# Fitting a helical minibinder to the sulfur carrier protein ThiS

We start with an 89-residue minibinder of three helices, which finds no convincing pose against its target, the sulfur carrier protein ThiS from a Chloroflexota bacterium. All the structures and outcomes we will see are computed, not measured, and real binding may differ.

The target: MAKQARPEITLNGKPHEFAGEQTIVELIDTLSVKANQVAVAVNGEVVTRRQWPETRVRDGDVVEVVRAVGGG

The starting design: SKKELIEVIRRRVEELLRSAERMRKKIKDPELTKSLERILKILKRIGKKVRKEASDLDIEELLDELQIVQFLQRLIRDIIKAYAKLKKD

Modelled complex:
Amino acid sequence: MAKQARPEITLNGKPHEFAGEQTIVELIDTLSVKANQVAVAVNGEVVTRRQWPETRVRDGDVVEVVRAVGGG
Amino acid sequence: SKKELIEVIRRRVEELLRSAERMRKKIKDPELTKSLERILKILKRIGKKVRKEASDLDIEELLDELQIVQFLQRLIRDIIKAYAKLKKD
Repeated sequence: MAKQARPEITLNGKPHEFAGEQTIVELIDTLSVKANQVAVAVNGEVVTRRQWPETRVRDGDVVEVVRAVGGG
Repeated sequence: SKKELIEVIRRRVEELLRSAERMRKKIKDPELTKSLERILKILKRIGKKVRKEASDLDIEELLDELQIVQFLQRLIRDIIKAYAKLKKD
């Protein structure tokens, strides 16, 4: 074992595997949503679009992404 | 000015919190309730951030916060519409 499990966050209450050392920009890109159509919080702190490029998710982070209902 | 923007954000968040809390008491649909609770959580965090950390934010960051608040306002409106449609005879 001396091996790592794959990094995982909690995304909207569900496990979500990621490629490691992802910024919020990169994470949002994988979710097939437009950046101007979501709000993001990490570990209870809201992350603005300006902060996305320098904010990284880590194994065990709790991420909330709020987006339009009904394709908004 | 920065100070005026902070006040606009604070006021808008307070108004939306009251509206969302009032709607949360009326809504019986579990999915809409979950959506509304997620919105409330983010609104509360923005309000706390602006009250406690506003001096650390520049104008661009404050505009981003306001944009999020305006987006959440639209989501609350959409939830209200969805609930009204469910209650129609």

Mutations are always in the binder, and each mutant is built on, and compared with, the best design so far.

## 1. E61T+L72K

Our first mutant, E61T+L72K, ranks lower than the start. It removes a charge from helix 3 and puts another in place of a leucine. Neither design settles on the target, so we have no contacts to explain the drop.

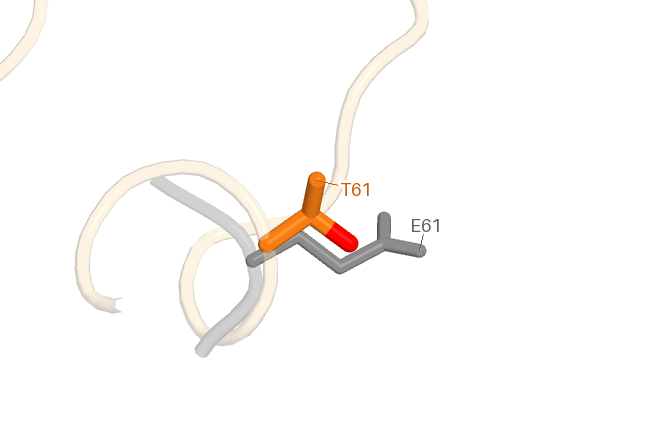
E61T, with the old binder overlaid on the new pose, old side chain gray and new orange; target residues would be blue, but none is near enough. Dashes in these pictures mark polar contacts in a single prediction; the text counts only contacts that most of the models share.

## 2. I39K+E60R

I39K+E60R is disfavored by the calculation. Both mutations add positive charge, on helices 2 and 3, but the pose remains undefined and the cause unclear. We stay with the start.

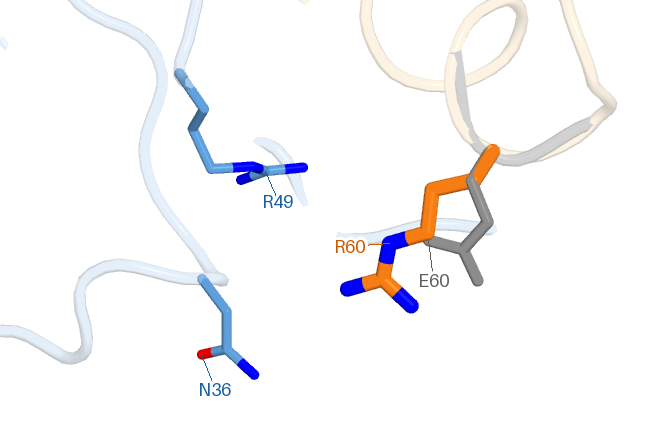
E60R near target N36 and R49, with the old binder overlaid on the new pose.

## 3. R45I+K49Y+E61K

With R45I+K49Y+E61K, the modelled interface improves dramatically. A definite pose appears: binder I45, on helix 2, rests against target G44, E45 and V46. On helix 3, binder K61 hydrogen-bonds to the target's V46 backbone and lies against its T48. Binder Y49 makes no lasting contact.

An uncharged side chain plausibly suits this glycine and valine patch better than arginine, though we cannot divide the credit. We carry all three mutations forward.

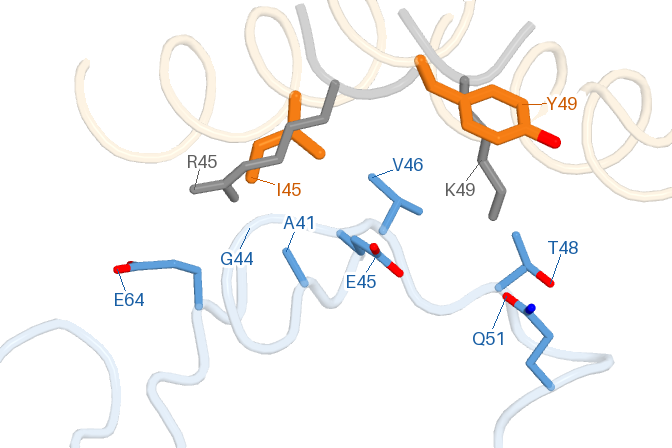
R45I and K49Y, with target residues including G44, E45, V46 and T48.

## 4. I45Y+E65I

I45Y+E65I ranks higher. Binder position 45 shifts its contacts from target G44, E45 and V46 to A41 and G44, small residues that probably leave room for a flat ring. Binder position 65, which grazed target V46 and T48, now grazes only T48, and binder D64 loses a hydrogen bond to that threonine. Either mutation could be responsible for the gain, and we keep both.

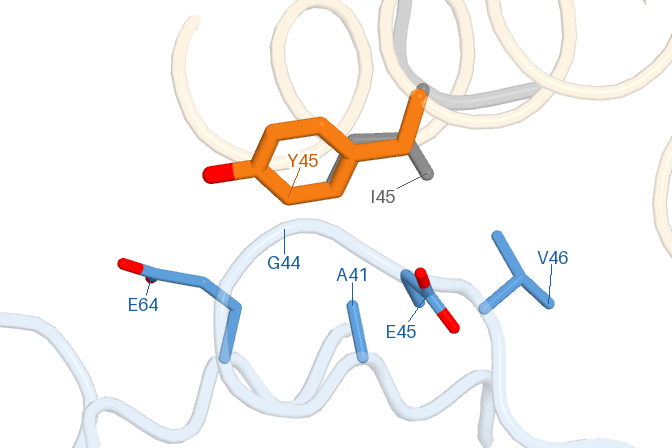
I45Y among target A41, G44, E45, V46 and E64.

## 5. Y45N+K52N+D64S

The modelled interface deteriorates sharply with Y45N+K52N+D64S, and the pose becomes unreliable. The binder gives up the ring covering target A41 and G44, and the aspartate that touches target T48 and forms a salt bridge with R50. Both losses are likelier causes than binder K52, a loop residue with no stable contact.

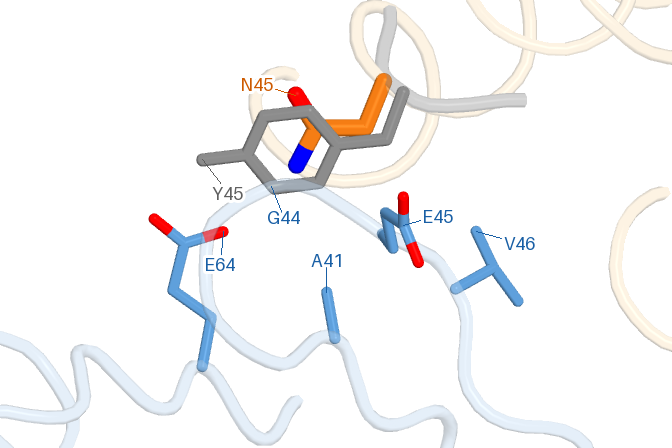
Y45N beside target A41, G44, E45, V46 and E64.

## 6. I42F+L75V

I42F+L75V is expected to be a stronger binder. On helix 2, I42 reached target A41 and V66; F42 spreads across A39, V40, A41, E64 and V66. A broad ring seems well matched to this largely nonpolar strand surface. On helix 3, L75 lay against target R67 and A68, while V75 only skims them and V69.

Binder R38 gains a hydrogen bond to target N12, and both it and binder I39 now meet target V66. Binder K41 stops packing against target E64, and binder K61 loses its backbone hydrogen bond. The phenylalanine is the likelier contributor, but is not tested alone. This pair gives us the best design so far.

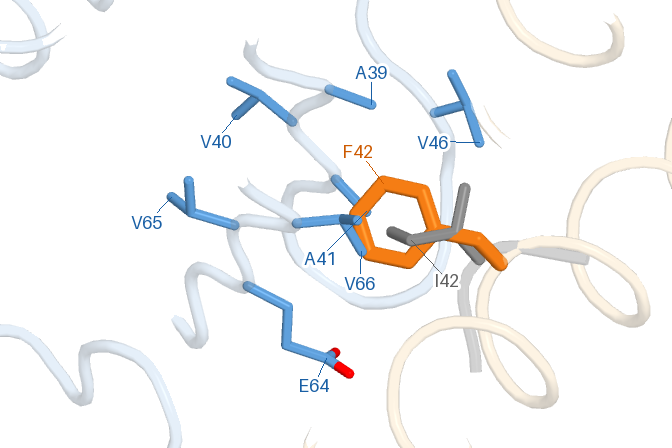
I42F with target residues including A39, V40, A41, E64 and V66.

## 7. V8E+I79T

V8E+I79T ranks about the same. Binder position 8, on helix 1, has no regular target contact either way. On helix 3, T79 only brushes target V69, where isoleucine sat firmly, but binder D78 moves in, perhaps compensating. We keep neither mutation.

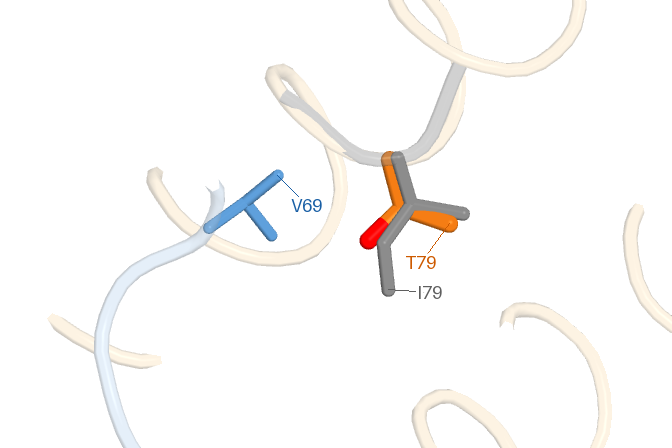
I79T next to target V69.

## 8. R38D+E60Q+I79T

The modelled interaction gets weaker with R38D+E60Q+I79T. Binder R38 bonded to target N12 and lay against N12 and V66; the short aspartate merely grazes V66. Binder I39 also leaves target V66, binder Y45 leaves target V46, and binder T79 again hardly reaches target V69. Binder Q60 sits closer to target R50, and binder K61 gains a hydrogen bond to target Q51, but these do not make up the difference.

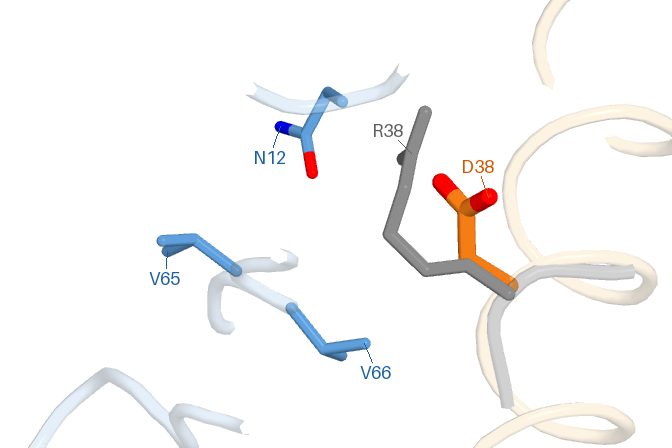
R38D with target N12, V65 and V66.

## 9. R38D+I79T

R38D+I79T, without E60Q, also ranks lower. The hydrogen bond to target N12 disappears and the binder's hold on target V66 and V69 loosens, although binder K61 regains its bond to the target's V46 backbone. Since I79T was tolerated in mutant 7, suspicion falls on R38D. Aspartate probably lacks both the reach and the hydrogen-bond donors that arginine offers here.

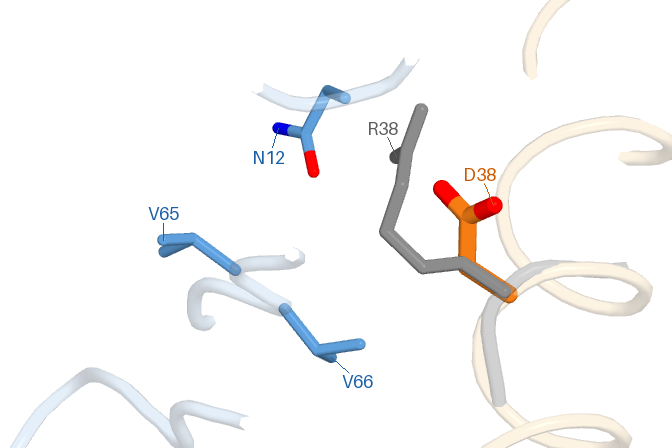
R38D in the double mutant, facing target N12, V65 and V66.

## 10. R24D+V50I

For R24D+V50I, the calculation shows no real preference. These binder positions, on helices 1 and 2, make no consistent target contact before or after. Binder F71 slips off target A68 at no evident cost, and we leave the pair behind.

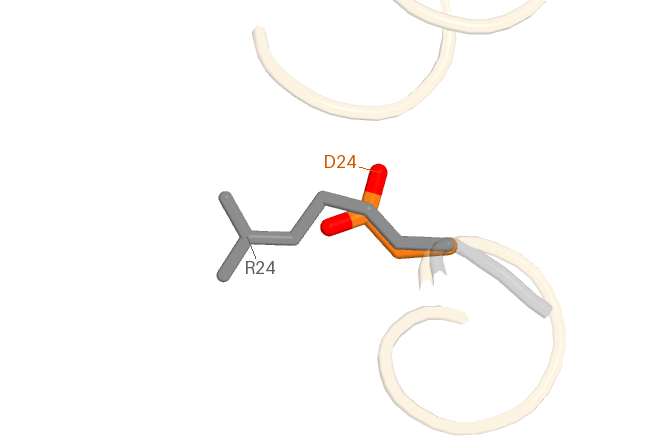
R24D, with no target residue near enough to draw.

## 11. I46F+E60K+I79L

I46F+E60K+I79L is strongly disfavored by the calculation. Yet each position keeps its partner: binder 46 against target V46, binder 60 grazing target R50, and binder 79 against target V69. Nearby, binder R38 leaves target V66 and binder K61 leaves target Q51, while binder K41 and F42 pick up packing on target E64 and V46, respectively.

The contacts do not account for so large a drop. The new ring might crowd its neighbors, or the lysine might be repelled by target R50.

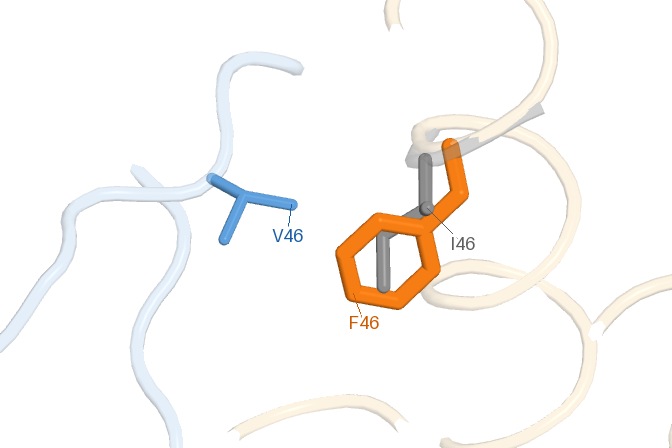
I46F against target V46.

## 12. M23L+G47A+A82L

M23L+G47A+A82L leaves the modelled interface essentially unchanged. There is one mutation in each helix, and none of these positions engages the target with either side chain. That probably explains the indifference, and we do not adopt them.

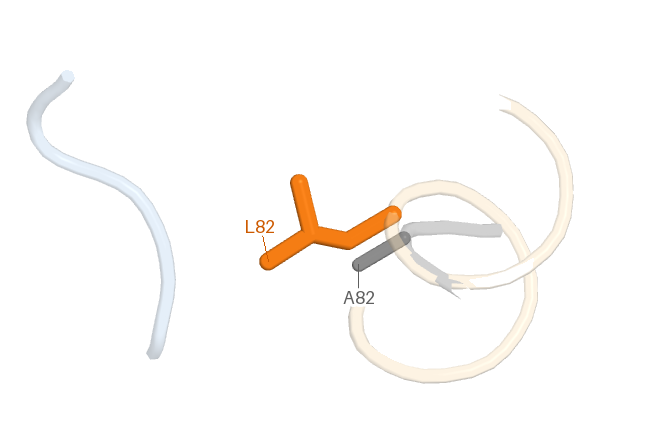
A82L, with no target residue close enough to show.

## 13. R38K+I68D

R38K+I68D is expected to be a weaker binder. Binder K38 keeps the hydrogen bond to target N12 and the contact with V66, and adds a bond to the V65 backbone, though it no longer packs on N12. On helix 3, I68 rested on target T48; D68 only skims V38, A39, V46, T48 and R49. Binder I39 loses target V66, while binder D64 presses closer to target R50.

Because lysine preserves much of arginine's role, the likelier problem is a carboxylate in mostly nonpolar surroundings.

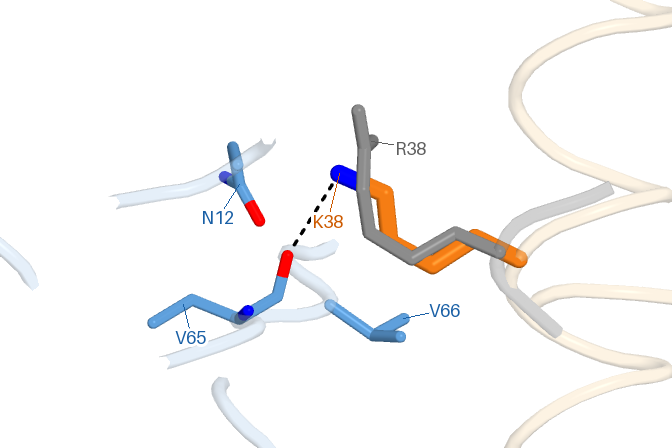
R38K with target N12, V65 and V66.

## 14. F42E+D64V

F42E+D64V ranks far lower and has no dependable pose. A charged side chain replaces the binder's ring over target A39, V40, A41 and V66, and may also repel target E64. Meanwhile, valine at binder position 64 cannot form the salt bridge to target R50. Either change could do the damage.

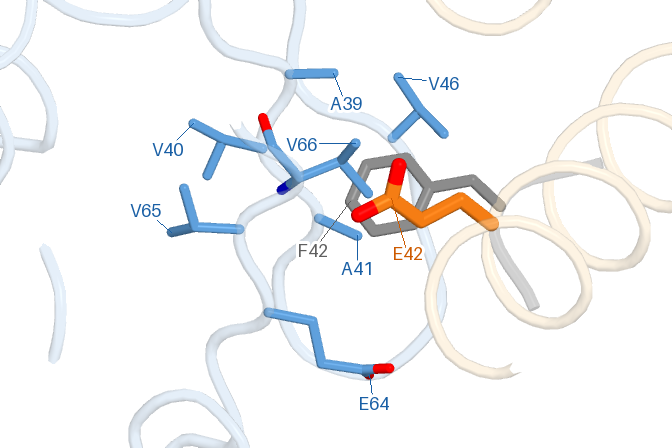
F42E, overlaid on the earlier design's pose, with target residues including A39, A41, E64 and V66.

## 15. S35T+K41N

With S35T+K41N, the modelled interaction holds roughly steady. On helix 2, T35 picks up a faint contact with target V69, and N41 trades lysine's salt bridge to target E64 for a hydrogen bond. A neutral polar partner seems adequate here, but with no gain we retain S35 and K41.

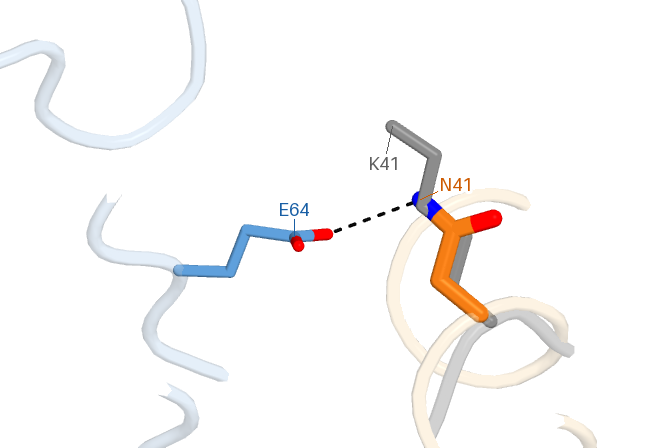
K41N beside target E64.

## 16. R38D+K41N

The modelled interface deteriorates with R38D+K41N. Binder D38 again misses target N12 and scarcely reaches V66, and this time binder N41 only grazes target E64. Binder I39 leaves target V66, and binder Y45 and I46 leave target V46. Binder F42 takes up that valine, and binder K61 bonds to its backbone and to target Q51. K41N was tolerated in mutant 15, so the evidence again points to R38D.

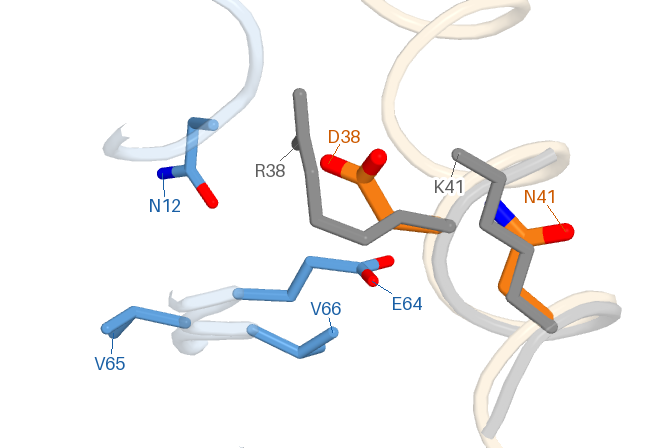
R38D and K41N with target N12, E64, V65 and V66.

## 17. I39M+F71H

I39M+F71H makes the modelled interaction much weaker. On helix 3, F71 spanned target Q37, V38, A39, V66, R67 and A68. H71 hydrogen-bonds to the Q37 backbone but covers only Q37 and V38. Binder M39 hardly meets target V66, where isoleucine fitted, and binder Y45 and I46 lose target V46, though binder D64 gains packing against target R50. Both mutations withdraw from target V66, suggesting that a new hydrogen bond cannot replace this nonpolar cover.

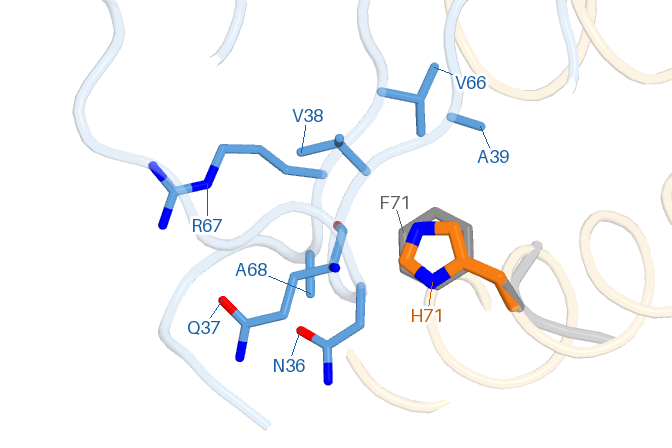
F71H with target residues including Q37, V38, A39 and V66.

## What this target wants

The best design overall is mutant 6, which ranks far above the start and has a confidently modelled interface. Relative to the start, it carries I42F+R45Y+K49Y+E61K+E65I+L75V.

The final design: SKKELIEVIRRRVEELLRSAERMRKKIKDPELTKSLERILKFLKYIGKYVRKEASDLDIEKLLDILQIVQFLQRVIRDIIKAYAKLKKD

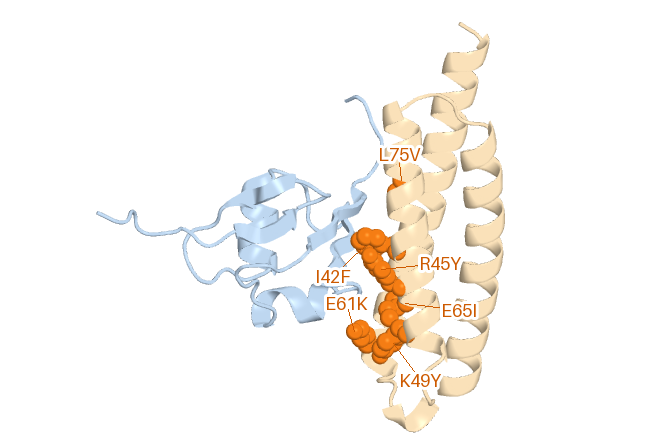
The final complex, target pale blue and binder pale orange, with side chains that differ from the start as orange spheres.

The predictions favor aromatic rings on helices 2 and 3, laid across the target's strands. Binder F42 covers target A39, V40, A41 and V66, and binder F71 bridges the Q37 and V66 regions. Binder Y45 covers target A41, G44 and V46 and hydrogen-bonds to target E64. Aliphatic side chains fill in around them: binder I39 and L72 on target V66, binder I46 on target V46, and binder I68 on target T48.

At the rim, the predictions favor a long hydrogen-bond donor at binder 38 for target N12, and an aspartate at binder 64 for target R50. Binder K61 lies along target T48 and Q51. Binder 41, facing target E64, and binder 79, facing target V69, look more forgiving.

The calculation most consistently disfavors aspartate at binder 38. With less certainty, since the mutations come in groups, it also argues against polar or charged replacements at binder 42, 45, 68 and 71, and against giving up binder D64.